The target is the toxin RelG from Bacillota, or possibly one domain of it.

Target sequence: MRYNVVFSKTALKQLKKMDNYTKLMLVNWIEKNLGNCEDPRIYGKALKGNLKNQWRYRVGDYRILCNIEDDKLIILVINVGHRREIYK

Starting nanobody, numbered sequentially along the chain: QVQLQESGGGLVQAGGSLRLSCAASGRTDRISTMGWFRQAPGKEREFVAAIRLGSGSTNYADSVKGRFTISRDNAKNTVYLQMNSLKPEDTAVYYCAASSSLFLEIVVDYWGQGTQVTVSS

A model of the two together, with the target as the first chain:
Amino acid sequence: MRYNVVFSKTALKQLKKMDNYTKLMLVNWIEKNLGNCEDPRIYGKALKGNLKNQWRYRVGDYRILCNIEDDKLIILVINVGHRREIYK
Amino acid sequence: QVQLQESGGGLVQAGGSLRLSCAASGRTDRISTMGWFRQAPGKEREFVAAIRLGSGSTNYADSVKGRFTISRDNAKNTVYLQMNSLKPEDTAVYYCAASSSLFLEIVVDYWGQGTQVTVSS
């Protein structure tokens, strides 16, 4: 069983604002580690304690916030941004 | 090193259907995703649909879900966009796009020349 990554409108706008190098670095990380993955929770951590559906990944100083929809095998990227900006 | 050639555009009345084709040639071995963007007069080019050539999984813009269907030829060199229930708002130049990335909506490596679709009321 393999998951597919889908981007929210918010995440797409956030990526569009980034310089090309940062955007490609994050997209390549997502593709390598989450694209067609069998276990989206191997990397990263739950955003809050016991909540298995809200997941956060770390790529250098950047964070990728996702909702994992196991029923649909979808990793929905909700936000992407610098660690100082994304949690607020 | 990849050429994309669209065909199938034209004039159609609202409620009608059209099928676009895009043939890829050249060094296609590294293309992971193909699909379609469109650009209406005075507007920015927008994503329409993508298909991942390996898995066959698809992605659609909200404005076309349920009306448009993207498909691929098993030979991996041609994709199709079946456009049903066309509206005047669908009038645009439709561009085939291809990428080595799984995420065509973010990264496009190659563009076609475009084919005009006009939907009259």

All structures and outcomes here are computed, and none has been tested by experiment.

## Position 101

What does threonine in place of Ser101, in the binder's CDR3, do? The predicted effect is neutral. Serine hydrogen-bonds to the target's Glu31, whereas threonine rests against Val27, and the binder's Ile106 gains contact with Leu15. These changes may cancel out. The starting design remains the current lead.

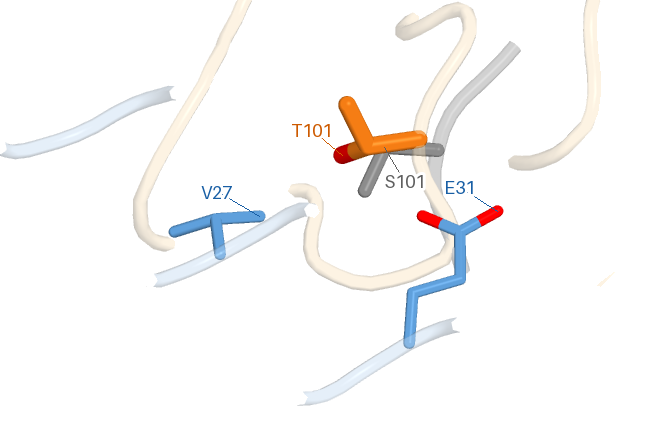
Threonine in place of Ser101 near target Val27 and Glu31, with the old side chain gray, the new one orange and target residues blue. Only one of the repeated predictions is pictured each time, with dashes for its possible hydrogen bonds; the text goes by what most predictions agree on, which may be fewer bonds.

## Positions 103, 106 and 107

How does CDR3 fare with tyrosine in place of Phe103, phenylalanine in place of Ile106 and threonine in place of Val107? The calculation strongly disfavors this mutant and cannot place it reliably. The original residues cover a largely hydrophobic patch of the target, including Phe7, Leu24, Val27 and Ile30. Added bulk or polarity may fit poorly there, but no single replacement can be blamed.

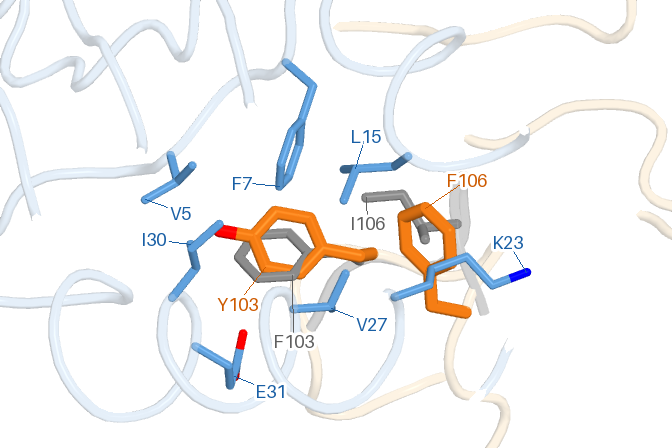
Tyrosine in place of Phe103 and phenylalanine in place of Ile106, with target Phe7, Val27 and Ile30.

## Position 102

What about methionine in place of Leu102 in CDR3? It is expected to help. Like leucine, methionine lies against the target's Glu31 and hydrogen-bonds to it through the backbone. It also reaches Gly35, probably because its side chain is longer and more flexible. This mutant becomes the current lead.

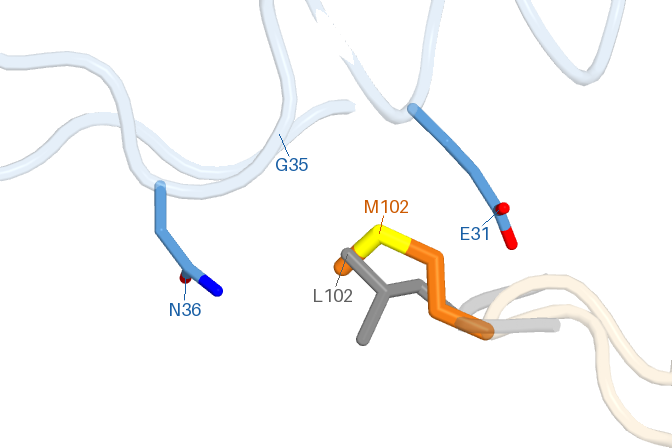
Methionine in place of Leu102, with target Glu31, Gly35 and Asn36.

## Positions 52, 101 and 106

What follows from glycine in place of Arg52 in CDR2, valine in place of Ser101 and valine in place of Ile106? Together they are predicted to impair binding. Position 52 loses its faint contact with the target's Asn4, position 101 trades the Glu31 hydrogen bond for contact with Val27, and position 106 no longer reaches Leu12. Any of these losses could contribute.

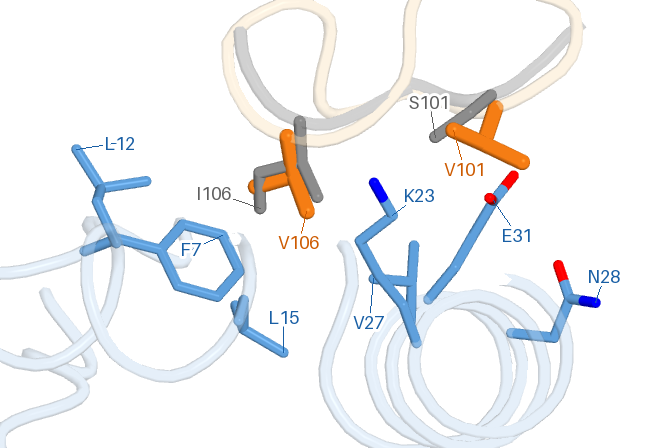
Valine in place of Ile106 and of Ser101, with target Leu12, Val27 and Glu31.

## Positions 102, 103 and 106

What happens with leucine in place of Met102, serine in place of Phe103 and serine in place of Ile106? The model finds this mutant far less likely to bind and settles on no dependable arrangement. Leu102 was tolerated in the starting design, so suspicion falls on the serines, which are small and polar where the target offers Phe7, Leu12, Val27 and Ile30.

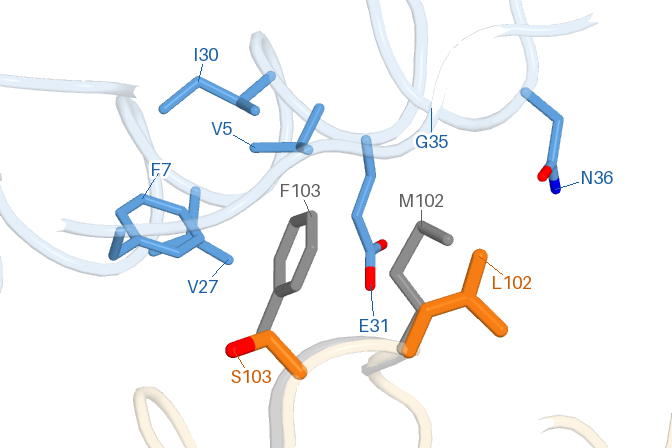
Leucine in place of Met102 and serine in place of Phe103, overlaid on the earlier pose near target Phe7, Ile30 and Glu31.

## Position 106

Does leucine in place of Ile106 make a difference? The predicted effect is positive. Leucine keeps the contacts with the target's Phe7, Leu12, Leu15 and Val27, adds Lys16, and now meets Lys23 through a backbone hydrogen bond. The two side chains are the same size, so leucine's branch point, farther from the backbone, may suit this helical surface better. Leu106 joins Met102 in the current lead.

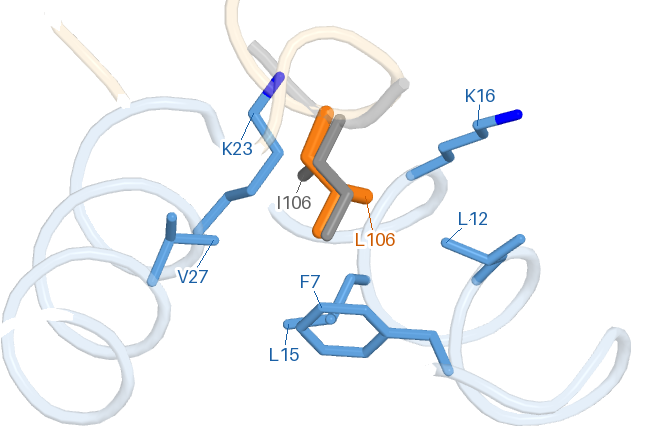
Leucine in place of Ile106, with target Leu12, Leu15, Lys16 and Lys23.

## Position 107

What does methionine in place of Val107 bring? It is expected to hurt. Valine touches the target's Leu24, while methionine touches both Leu24 and Val27. The contacts do not explain the decline, so touching more of the target is not enough.

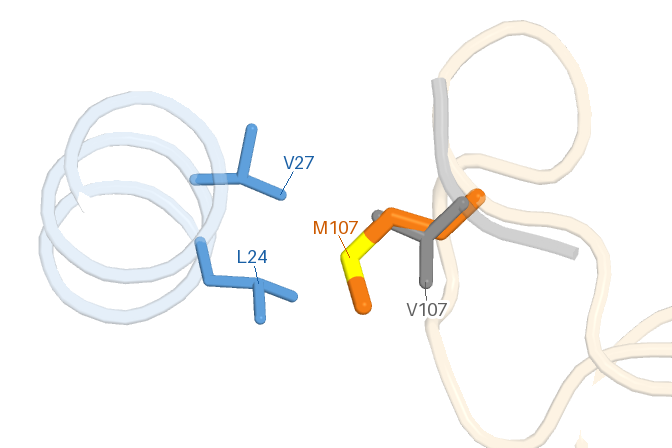
Methionine in place of Val107, with target Leu24 and Val27.

## Position 105

How does tyrosine in place of Glu105, also in CDR3, compare? The calculation disfavors it. Tyrosine keeps glutamate's contact with the target's Leu12 and adds Phe7. Meanwhile Val27 gains contact with the binder's Phe103 and loses it with Leu106, suggesting that the ring shifts its neighbors unhelpfully.

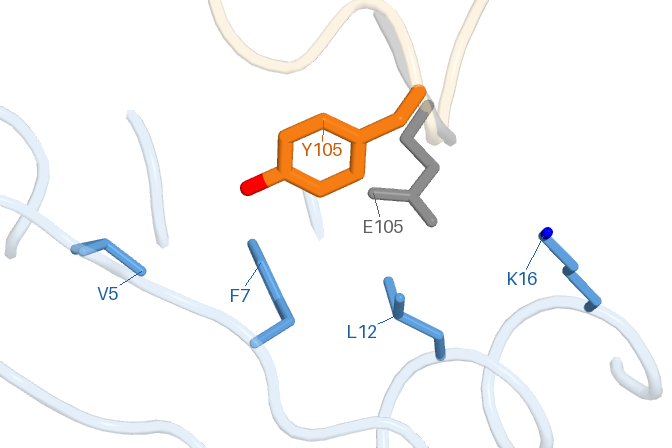
Tyrosine in place of Glu105, with target Phe7 and Leu12.

## Position 101 revisited

With Met102 and Leu106 present, what does threonine in place of Ser101 do? Predicted binding is essentially unchanged. The hydrogen bond to the target's Glu31 gives way to glancing contacts with Asn28 and Glu31, so that bond seems dispensable. The current lead keeps serine.

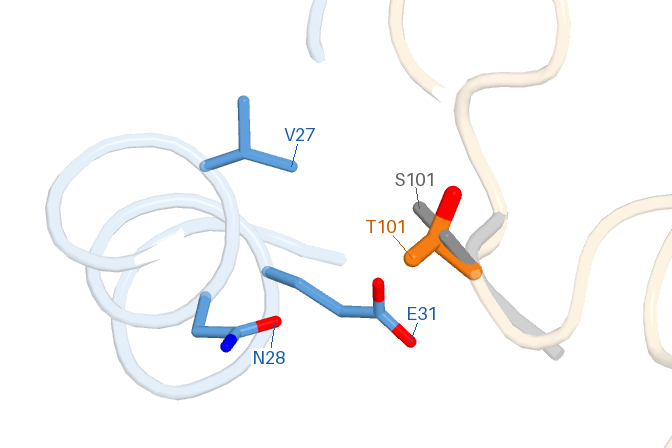
Threonine in place of Ser101, with target Asn28 and Glu31.

## A ring at 106

What is the effect of tyrosine in place of Leu106? It is predicted to impair binding severely, and no trustworthy complex emerges. Leucine sits among the target's Phe7, Leu12, Leu15 and Val27, where a rigid ring with a polar tip may be hard to accommodate.

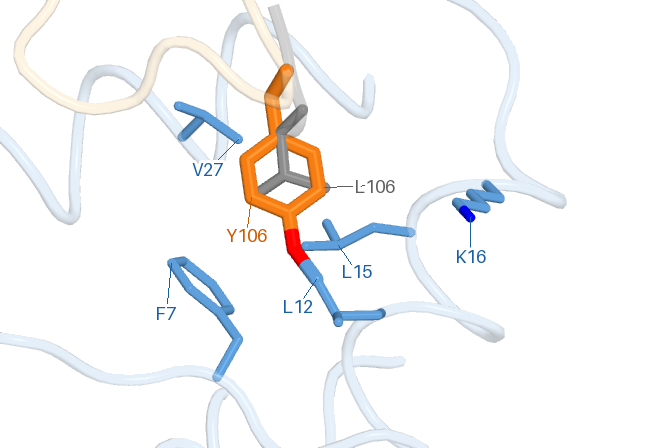
Tyrosine in place of Leu106, with target Phe7, Leu12, Leu15 and Val27.

## Valine at 106

And valine in place of Leu106? By the model, this mutant is less likely to bind. Valine still touches the target's Phe7, Leu15, Lys23 and Val27, but loses Leu12, Lys16 and the backbone hydrogen bond. It appears too short to fill the site.

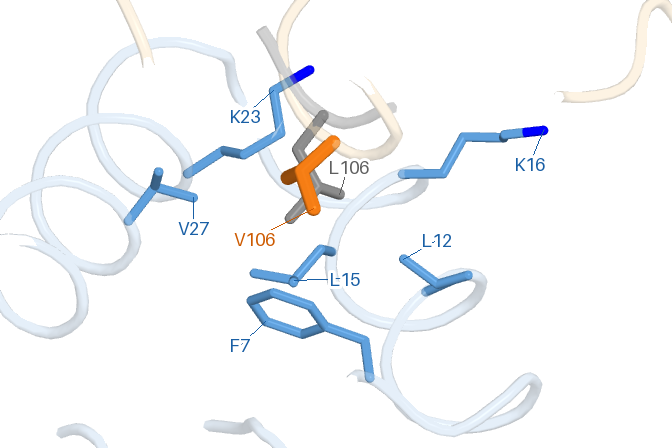
Valine in place of Leu106, with target Leu12, Lys16 and Lys23.

## Position 103

What comes of valine in place of Phe103? The predicted effect is strongly negative. Phenylalanine spans the target's Val5, Phe7, Ile30 and Glu31, while valine reaches only Phe7. The binder's Met102, Glu105 and Leu106 lose contacts too, although Arg52 gains a hydrogen bond to the backbone of target Val5. The ring seems to anchor the whole loop.

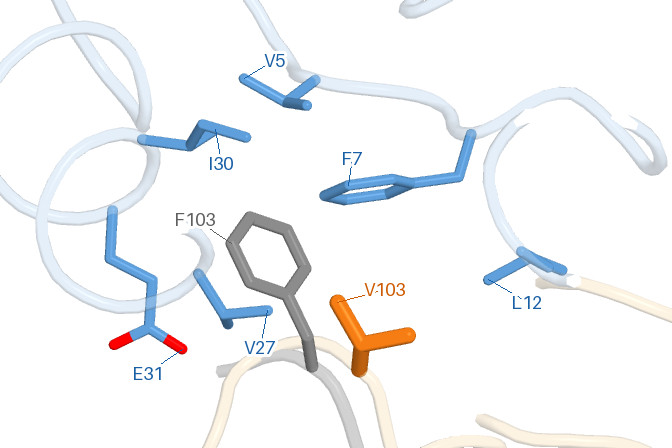
Valine in place of Phe103, with target Val5, Phe7, Ile30 and Glu31.

## Positions 103, 106 and 107 revisited

How do leucine in place of Phe103, proline in place of Leu106 and proline in place of Val107 fare? They are expected to hurt greatly, and the mutant's position on the target is left uncertain. The ring that covered the target's Phe7 and Ile30 is gone, and prolines restrict the backbone and remove its hydrogen-bond donors. These possible causes cannot be separated.

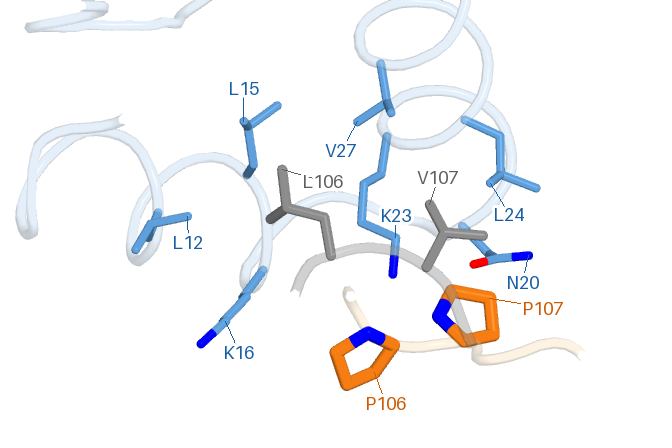
Proline in place of Leu106 and of Val107, overlaid on the earlier pose near target Leu15, Lys23 and Leu24.

## Positions 33, 57 and 100

What about serine in place of Thr33 in CDR1, phenylalanine in place of Ser57 in CDR2 and threonine in place of Ser100 in CDR3? The calculation strongly favors this mutant. Position 33 has no stable target contact before or after, and position 100 still only grazes Glu31. Unlike serine, Phe57 lies against Asn4 and Val6 on a target strand. The binder's Arg52 also hydrogen-bonds to the backbone of Val5, while Glu105 leaves Leu12.

The added strand contact is a plausible explanation, though the replacements are not tested separately. All three enter the current lead.

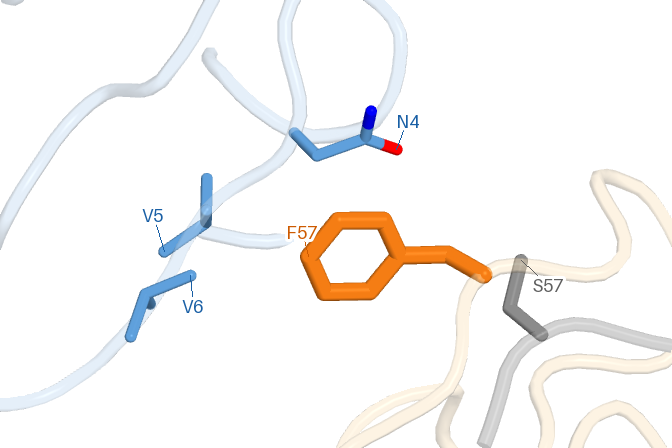
Phenylalanine in place of Ser57, with target Asn4, Val5 and Val6.

## Position 57

What changes with isoleucine in place of Phe57? The predicted effect is negative. Isoleucine keeps the target's Asn4 but misses Val6, which suggests that the ring's breadth matters as well as its hydrophobicity.

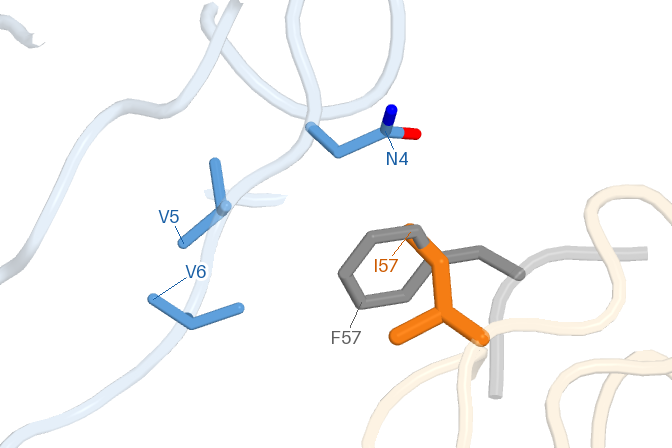
Isoleucine in place of Phe57, with target Asn4, Val5 and Val6.

## Position 102 revisited

How does asparagine in place of Met102 perform? The model rates it much less likely to bind, with no reliable placement. Methionine lies along the target's Glu31 and Gly35. Leucine is also tolerated here, so a short polar side chain probably lacks the nonpolar surface this spot needs.

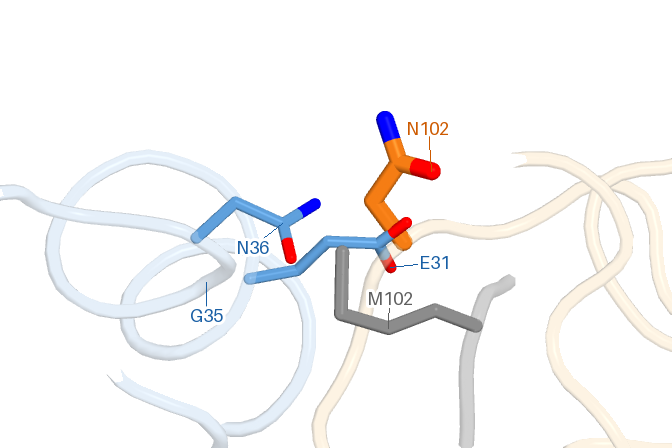
Asparagine in place of Met102, overlaid on the earlier pose near target Glu31, Gly35 and Asn36.

## Position 106 revisited

With Phe57 present, what does tyrosine in place of Leu106 do? It is heavily disfavored by the calculation. Tyrosine touches the target's Leu12, Leu15 and Val27 but loses Phe7, Lys16 and the hydrogen bond to Lys23. The binder's Val107 also leaves Leu24, and framework Asp62 loses its salt bridge with target Lys9. The ring may be pushing the binder out of position.

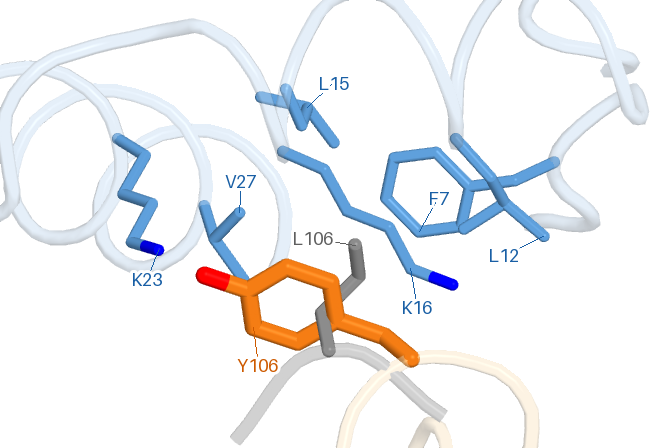
Tyrosine in place of Leu106, with target Phe7, Leu15, Lys16 and Lys23.

## What the predictions favor

The best design overall carries Ser33, Phe57, Thr100, Met102 and Leu106. Its modelled interface is confident, and it is predicted to bind far better than the starting design.

Final sequence: QVQLQESGGGLVQAGGSLRLSCAASGRTDRISSMGWFRQAPGKEREFVAAIRLGSGFTNYADSVKGRFTISRDNAKNTVYLQMNSLKPEDTAVYYCAASTSMFLELVVDYWGQGTQVTVSS

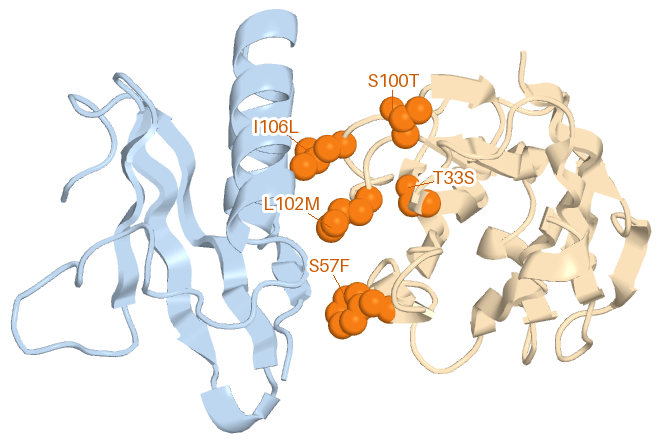
The whole final complex, with the target pale blue, the binder pale orange and the side chains that differ from the start as orange spheres.

The predictions favor a hydrophobic CDR3 shaped closely to the target. Position 103 wants an aromatic ring across the target's Val5, Phe7, Val27 and Ile30. Position 106 wants a medium aliphatic side chain, best leucine, against Phe7, Leu12 and Leu15. Position 102 prefers long, nonpolar methionine beside Glu31 and Gly35, and position 107 compact valine on Leu24.

In CDR2, phenylalanine at 57 is favored over the target's Asn4 and Val6. The binder's Arg52 and Asp62 add polar links to Val5 and Lys9, and position 101 accepts serine or threonine.

The calculations advise against valine at 103 or 106, tyrosine at 105 or 106, asparagine at 102, methionine at 107 and isoleucine at 57, and against combining several polar or proline replacements in the hydrophobic stretch of CDR3.